The nanobody in this run covered a mostly helical face of acyl carrier protein from Caulobacterales, where a greasy patch sits among acidic side chains. All structures and binding effects described here were computed rather than measured, and they may be mistaken.

Target: MAQMIPSDDELFDVISKEALIDRATLTREANLEDLGIASLDVISVLFEVEERYGIVVEAEELSDCKTLGELMDKLKDRAQAAASV

Starting nanobody: DVQLVESGGGLVQAGGSLRVSCAASGRISSRYIMGWFRQAPGKEREFVAAINWSSGNAYYADSVKGRFTISRDSAKNTVYLQMNSLKPEDTAVYYCAAIDRSLRRRRGVDDIFDYWGQGTQVTVSS

In silico complex, binder last:
């Protein structure tokens, strides 16, 4: 329960697996457009993050993100908000 | 194997509502993305909405958000798309899809993990 906030490494692993991207290319500074993640791959990542961490994020919230680090920070913020009981 | 049958398409006036349904036969697992896509004449097929079969949580394309609602009835093995405030731009063939997240990129082995219906026409007149 207290472990519902993913680390950067955990998020990189989910993104690599779900979008079939080489883990070694994933950095916080990576540009999302350059990674070439398809819309269905984004949805797959979001569903996996929901299953692992209870995070629900609207896809429109991610449209502001230019780098992978920005996306990961939004996911972490939502995990923090969901962690209280 | 999953077989998908869409129904409920038709002609509707702008501003109107329509519900399309997708009945699935076969096994649907928690690892499937169930969703709706559409293709207008001369355009590429585009994402409309997807639902997590197990949780019921959904995601929508920006162009339909606030107007369309995807839902599922696991007892009936059916996915619905409720389309409100329809616009002529929504005119398209609507396809139901089931996509296995675990193996969706492994199409060359004994499994086919992207299942699509034949489509149902939705026409919105001005």

Numbering runs sequentially along each chain, without an antibody scheme. The target's L40, I43, L46 and F47 formed the patch, with D41, E48, E50 and E51 around it. Every replacement was made in the binder, and each candidate was compared with the baseline, the best design up to that point.

## Candidate 1: N57T/R104P/I112R

In CDR2, N57 had hydrogen-bonded to target E50. In CDR3, R104 had formed a salt bridge with target D41, while I112 had no steady partner.

Predicted affinity was higher, and this became the baseline. The pose shifted: T57 kept the hydrogen bond and also touched target V56, P104 made no lasting contact, and R112 took over D41. That acid may be better served from position 112, though the replacements were not tested separately.

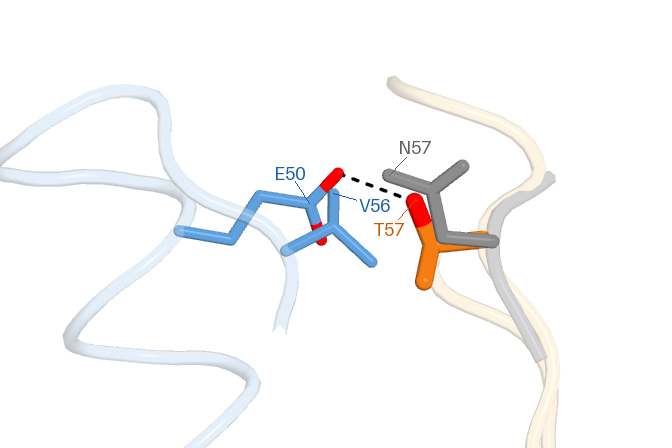
N57T near target E50 and V56, with the old side chain gray, the new one orange and target residues blue. In every panel, a dashed line is a polar contact in that particular model; the text counts only contacts that most of the models share.

## Candidate 2: S55H/T57I/R107N

S55 and T57 in CDR2 had both hydrogen-bonded to target E50, and R107 in CDR3 to the backbone of target L20.

Computed binding went down, and the baseline stayed. The binder could not be placed reliably, but losing both small hydroxyl side chains beside E50 is a plausible cause.

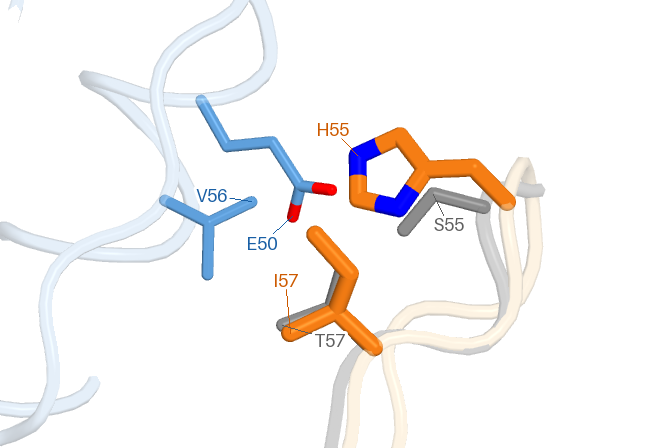
T57I and S55H, laid onto the earlier pose, with target E50 and V56.

## Candidate 3: A50Y

A50 in CDR2 had rested against target F47.

Predicted affinity was essentially unchanged, so the alanine stayed. The tyrosine reached target L40 and I43, but the binder's framework residues F37 and F47 lost their hold on that patch. One set of hydrophobic contacts seems to have been traded for another.

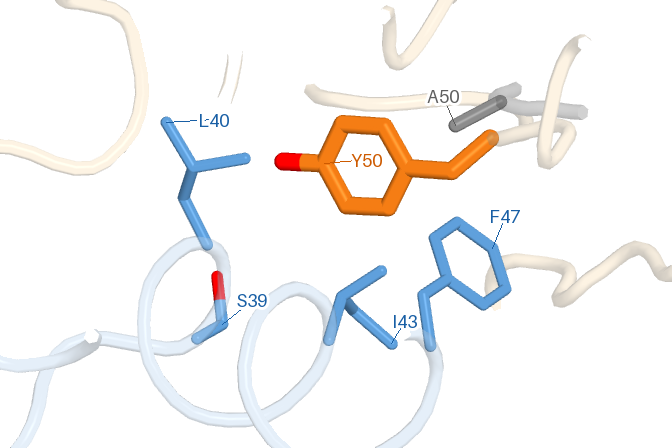
A50Y with target S39, L40, I43 and F47.

## Candidate 4: I33Y/I51M/T57R

I33 in CDR1 had leaned on target F47, which I51 in CDR2 only grazed. T57 had contacted target E50 and V56.

This candidate was expected to be a weaker binder and was dropped. Y33 and M51 behaved much like their predecessors, and R57 formed a salt bridge with E50. These contacts do not explain the decline.

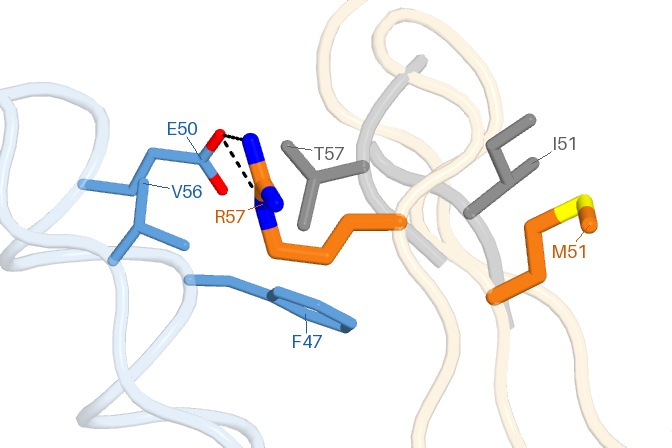
T57R and I51M with target F47, E50 and V56.

## Candidate 5: I51F/R101Y

I51 had only brushed target F47. R101 in CDR3 had lain against that ring while forming salt bridges with target E48 and E51.

The pair was predicted to bind more weakly and was not kept. F51 stayed marginal, and Y101 touched only E51. A neutral tyrosine cannot replace those salt bridges, which may have contributed.

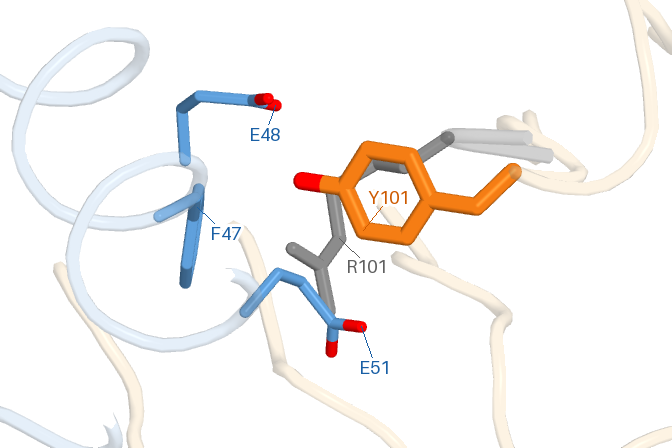
R101Y with target F47, E48 and E51, the old binder laid onto the new pose.

## Candidate 6: T57N/R112I

These replacements restored two starting residues. T57 had contacted target E50 and V56, and R112 had paired with target D41.

Predicted affinity was lower, leaving the baseline in place. N57 still hydrogen-bonded to E50 but lost V56, while I112 touched target L40 instead of D41. With proline still at 104, neither CDR3 position offered D41 a positive charge, a likely cost.

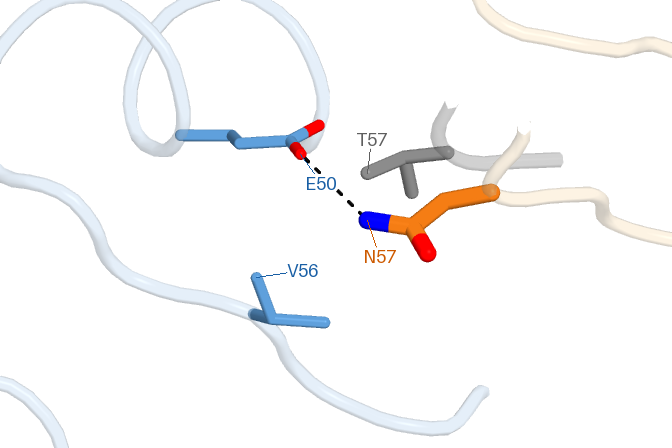
T57N with target E50 and V56.

## Candidate 7: N52K/T57V

N52 in CDR2 had touched target F47 and, like T57, hydrogen-bonded to target E50.

Computed binding fell sharply, and the candidate was discarded without a dependable pose. Valine has threonine's shape but no hydroxyl for E50, and the lysine may also have fitted poorly.

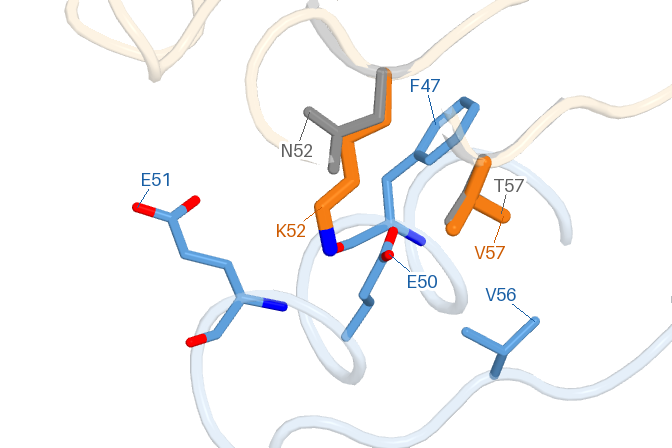
N52K and T57V, laid onto the earlier pose, with target F47, E50, E51 and V56.

## Candidate 8: T57S/R101D

T57 had met target E50 and V56, while R101 had bridged target E48 and E51.

Predicted affinity was far lower, so neither replacement was carried forward. No trustworthy pose emerged. Serine retains a hydroxyl, so suspicion falls mainly on the aspartate, which the nearby glutamates would be expected to repel.

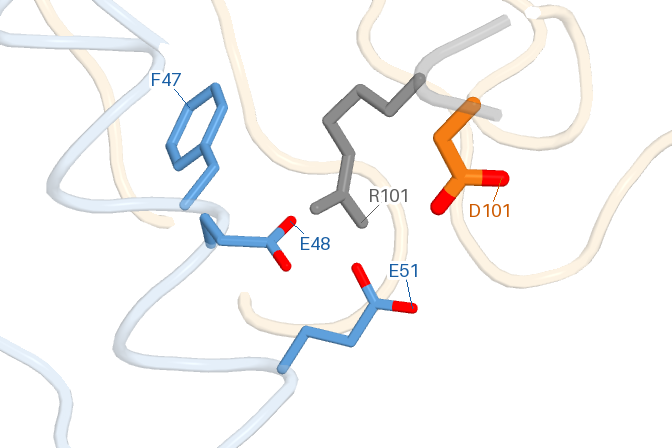
R101D with target F47, E48 and E51.

## Candidate 9: R105W/R107I

Both CDR3 arginines had touched target L20, with R107 also hydrogen-bonding to its backbone.

Computed binding held about level, and the baseline stood. Neither new residue found a steady partner, while binder R101 exchanged target E51 for E18. The L20 contacts therefore looked dispensable.

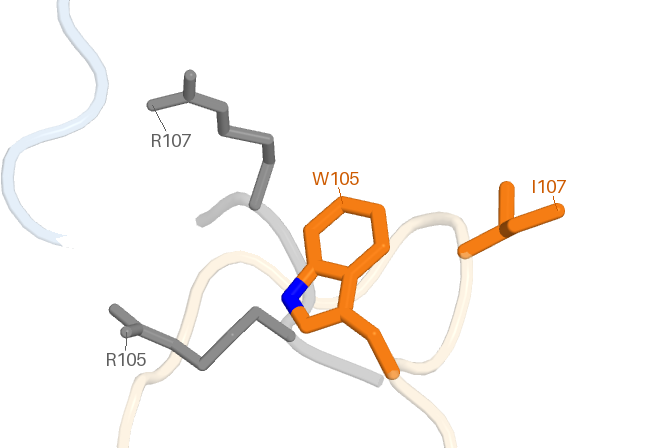
R105W and R107I, the old binder laid onto the new pose, with no target residue close enough to draw.

## Candidate 10: N52F/R101N/F113L

N52 had contacted target F47 and E50, and R101 target F47, E48 and E51. F113 in CDR3 had touched target L40.

This candidate was predicted to bind about as tightly as the baseline, which was retained. F52 spread across target I43, L46, F47 and E50, N101 kept only F47, and L113 still met L40. Broader hydrophobic contact may have offset the lost salt bridges.

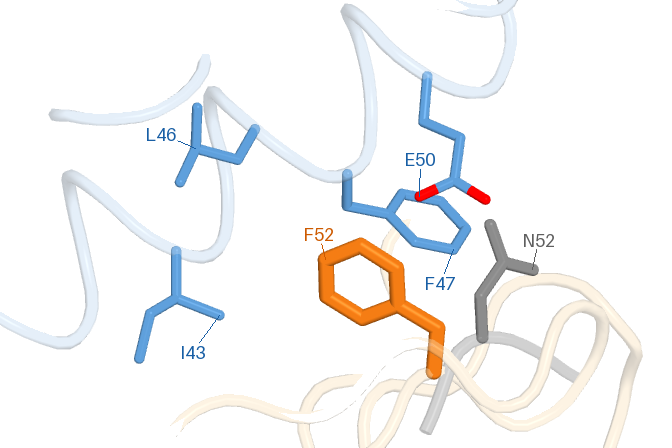
N52F with target I43, L46, F47 and E50.

## Candidate 11: A50G/R101P/R112K

A50 and R101 had both touched target F47. R101 had also paired with target E48 and E51, and R112 with D41.

A much weaker binder was expected, and it was set aside. Its position on the target was uncertain. Proline removes a charge and constrains the loop, glycine removes a methyl group, and lysine offers fewer hydrogen bonds than arginine, so any could have mattered.

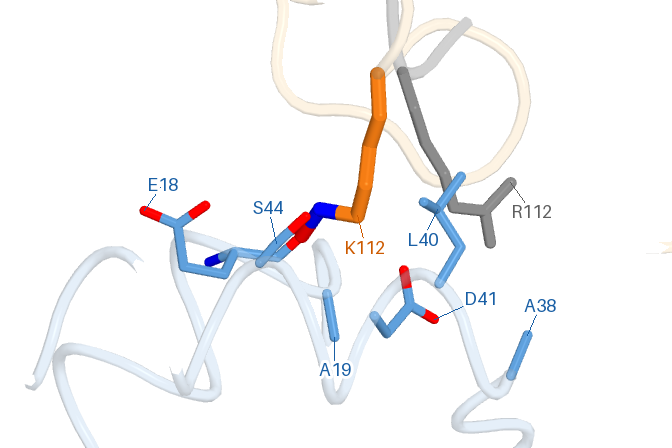
R112K with target E18, A19, A38, L40, D41 and S44.

## Candidate 12: N52R/L103K

N52 had sat against target F47 and hydrogen-bonded to E50. L103 in CDR3 had no regular contact.

Computed binding went up, making this the new baseline. R52 lay along F47 and formed salt bridges with target E50 and E51, while binder R101 switched from E51 to E18. Arginine's long stem and charged tip seem suited to a ring bordered by acids. K103 found no steady partner, although its charge may have helped too.

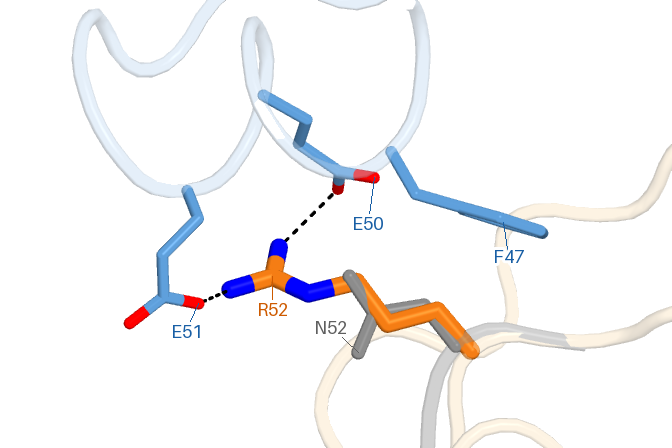
N52R with target F47, E50 and E51.

## Candidate 13: R52N/T57R

This pair moved an arginine along CDR2. R52 had bridged target E50 and E51, and T57 had hydrogen-bonded to E50.

Predicted affinity was lower, so R52 and T57 stayed. R57 paired with E50 and N52 hydrogen-bonded to E51, but binder S55 lost its bond to E50. Where the charge sat apparently mattered, since the total was unchanged.

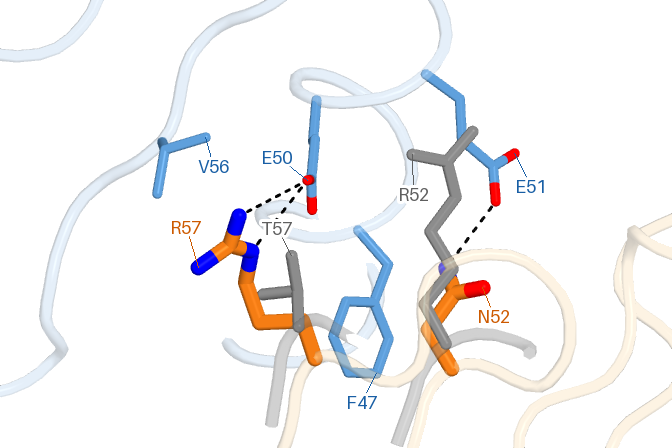
T57R and R52N with target F47, E50, E51 and V56.

## Candidate 14: Y59S/D111E/R112G

Y59 in CDR2 had covered target I43, L46 and F47 and hydrogen-bonded to the backbone of V57. In CDR3, D111 had skimmed target L40, and R112 had paired with D41.

The candidate was predicted to bind far more weakly and was rejected. No pose was credible. Removing both the aromatic cover and D41's partner probably cost too much, though their shares are unknown.

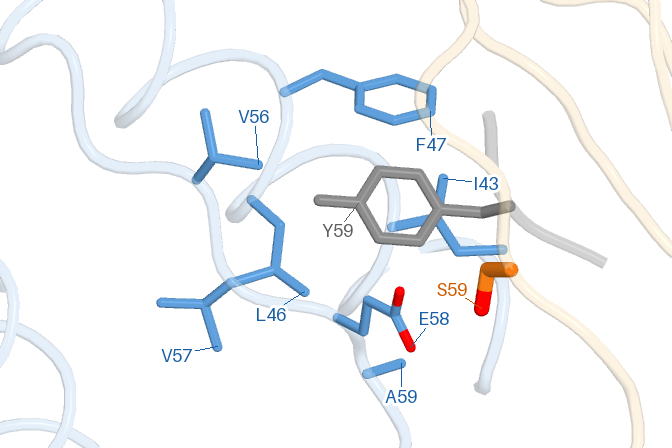
Y59S with target I43, L46, F47, V56, V57, E58 and A59.

## Candidate 15: I99D

I99 in CDR3 had no persistent contact with the target in the baseline.

Predicted affinity was higher, and D99 entered the baseline. It made no steady target contact either, but binder R112 gained a hydrogen bond to target S44, and binder F113 left L40. The effect was presumably indirect, perhaps a repositioning of the arginine-rich loop.

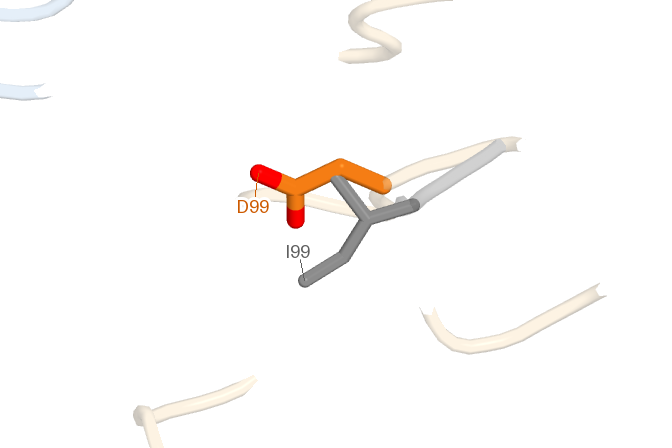
I99D, with no target residue close enough to draw.

## Candidate 16: R31D/R107G

R31 in CDR1 had formed salt bridges with target E48 and E51. R107 by now only brushed target L20.

Computed binding went down, and the baseline was kept. G107 remained marginal, while D31 lost the salt bridges and sat close to E51. Repulsion between those acids is the likeliest explanation.

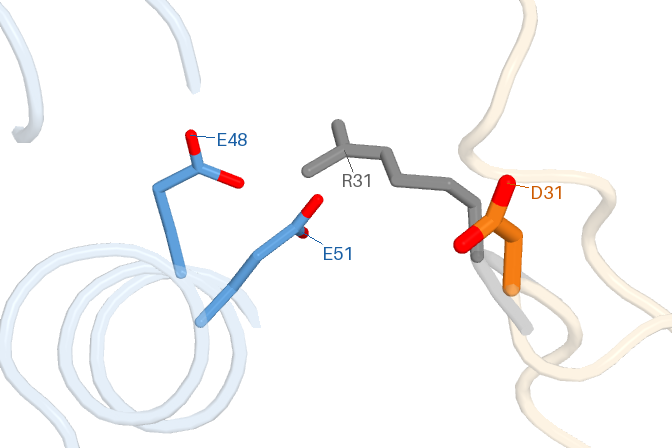
R31D with target E48 and E51.

## What this target wants

The best design was candidate 15, carrying N52R/N57T/I99D/L103K/R104P/I112R. It was predicted to bind far more tightly than the starting nanobody, with moderate confidence in the modelled interface.

Final nanobody: DVQLVESGGGLVQAGGSLRVSCAASGRISSRYIMGWFRQAPGKEREFVAAIRWSSGTAYYADSVKGRFTISRDSAKNTVYLQMNSLKPEDTAVYYCAADDRSKPRRRGVDDRFDYWGQGTQVTVSS

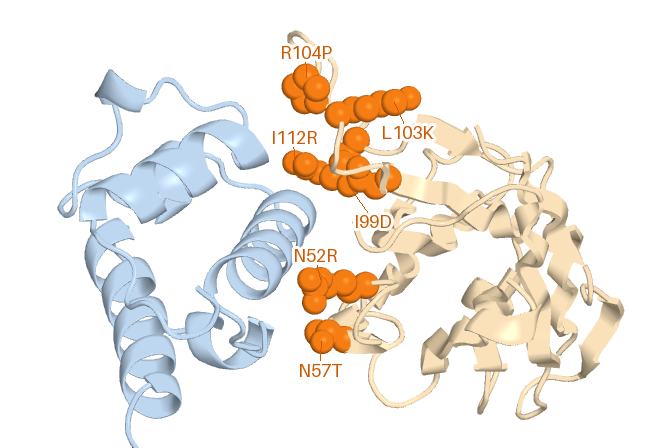
The whole final complex, with the target pale blue, the binder pale orange and side chains that differ from the start as orange spheres.

The predictions favor hydrophobic cover over the target's L40, I43, L46 and F47, supplied here by the binder's I33, F37, F47, A50 and Y59. Extra bulk at binder position 50 brought no clear gain.

Around that patch, they favor well-placed arginines: binder R31 facing target E48 and E51, R52 facing E50 and E51, R101 facing E18 and E48, and R112 facing D41. Small hydroxyl side chains at binder positions 55 and 57 suited target E50, and framework K65 paired with target E60. Most of these preferences were inferred from combined replacements or from contacts alone.

The predictions discourage acids at binder positions 31 and 101, arginine or purely hydrophobic residues at 57, and stripping away Y59 and R112 together. They do not rule out negative charge everywhere: aspartate at 99, out of steady contact with the target, raised predicted affinity on its own.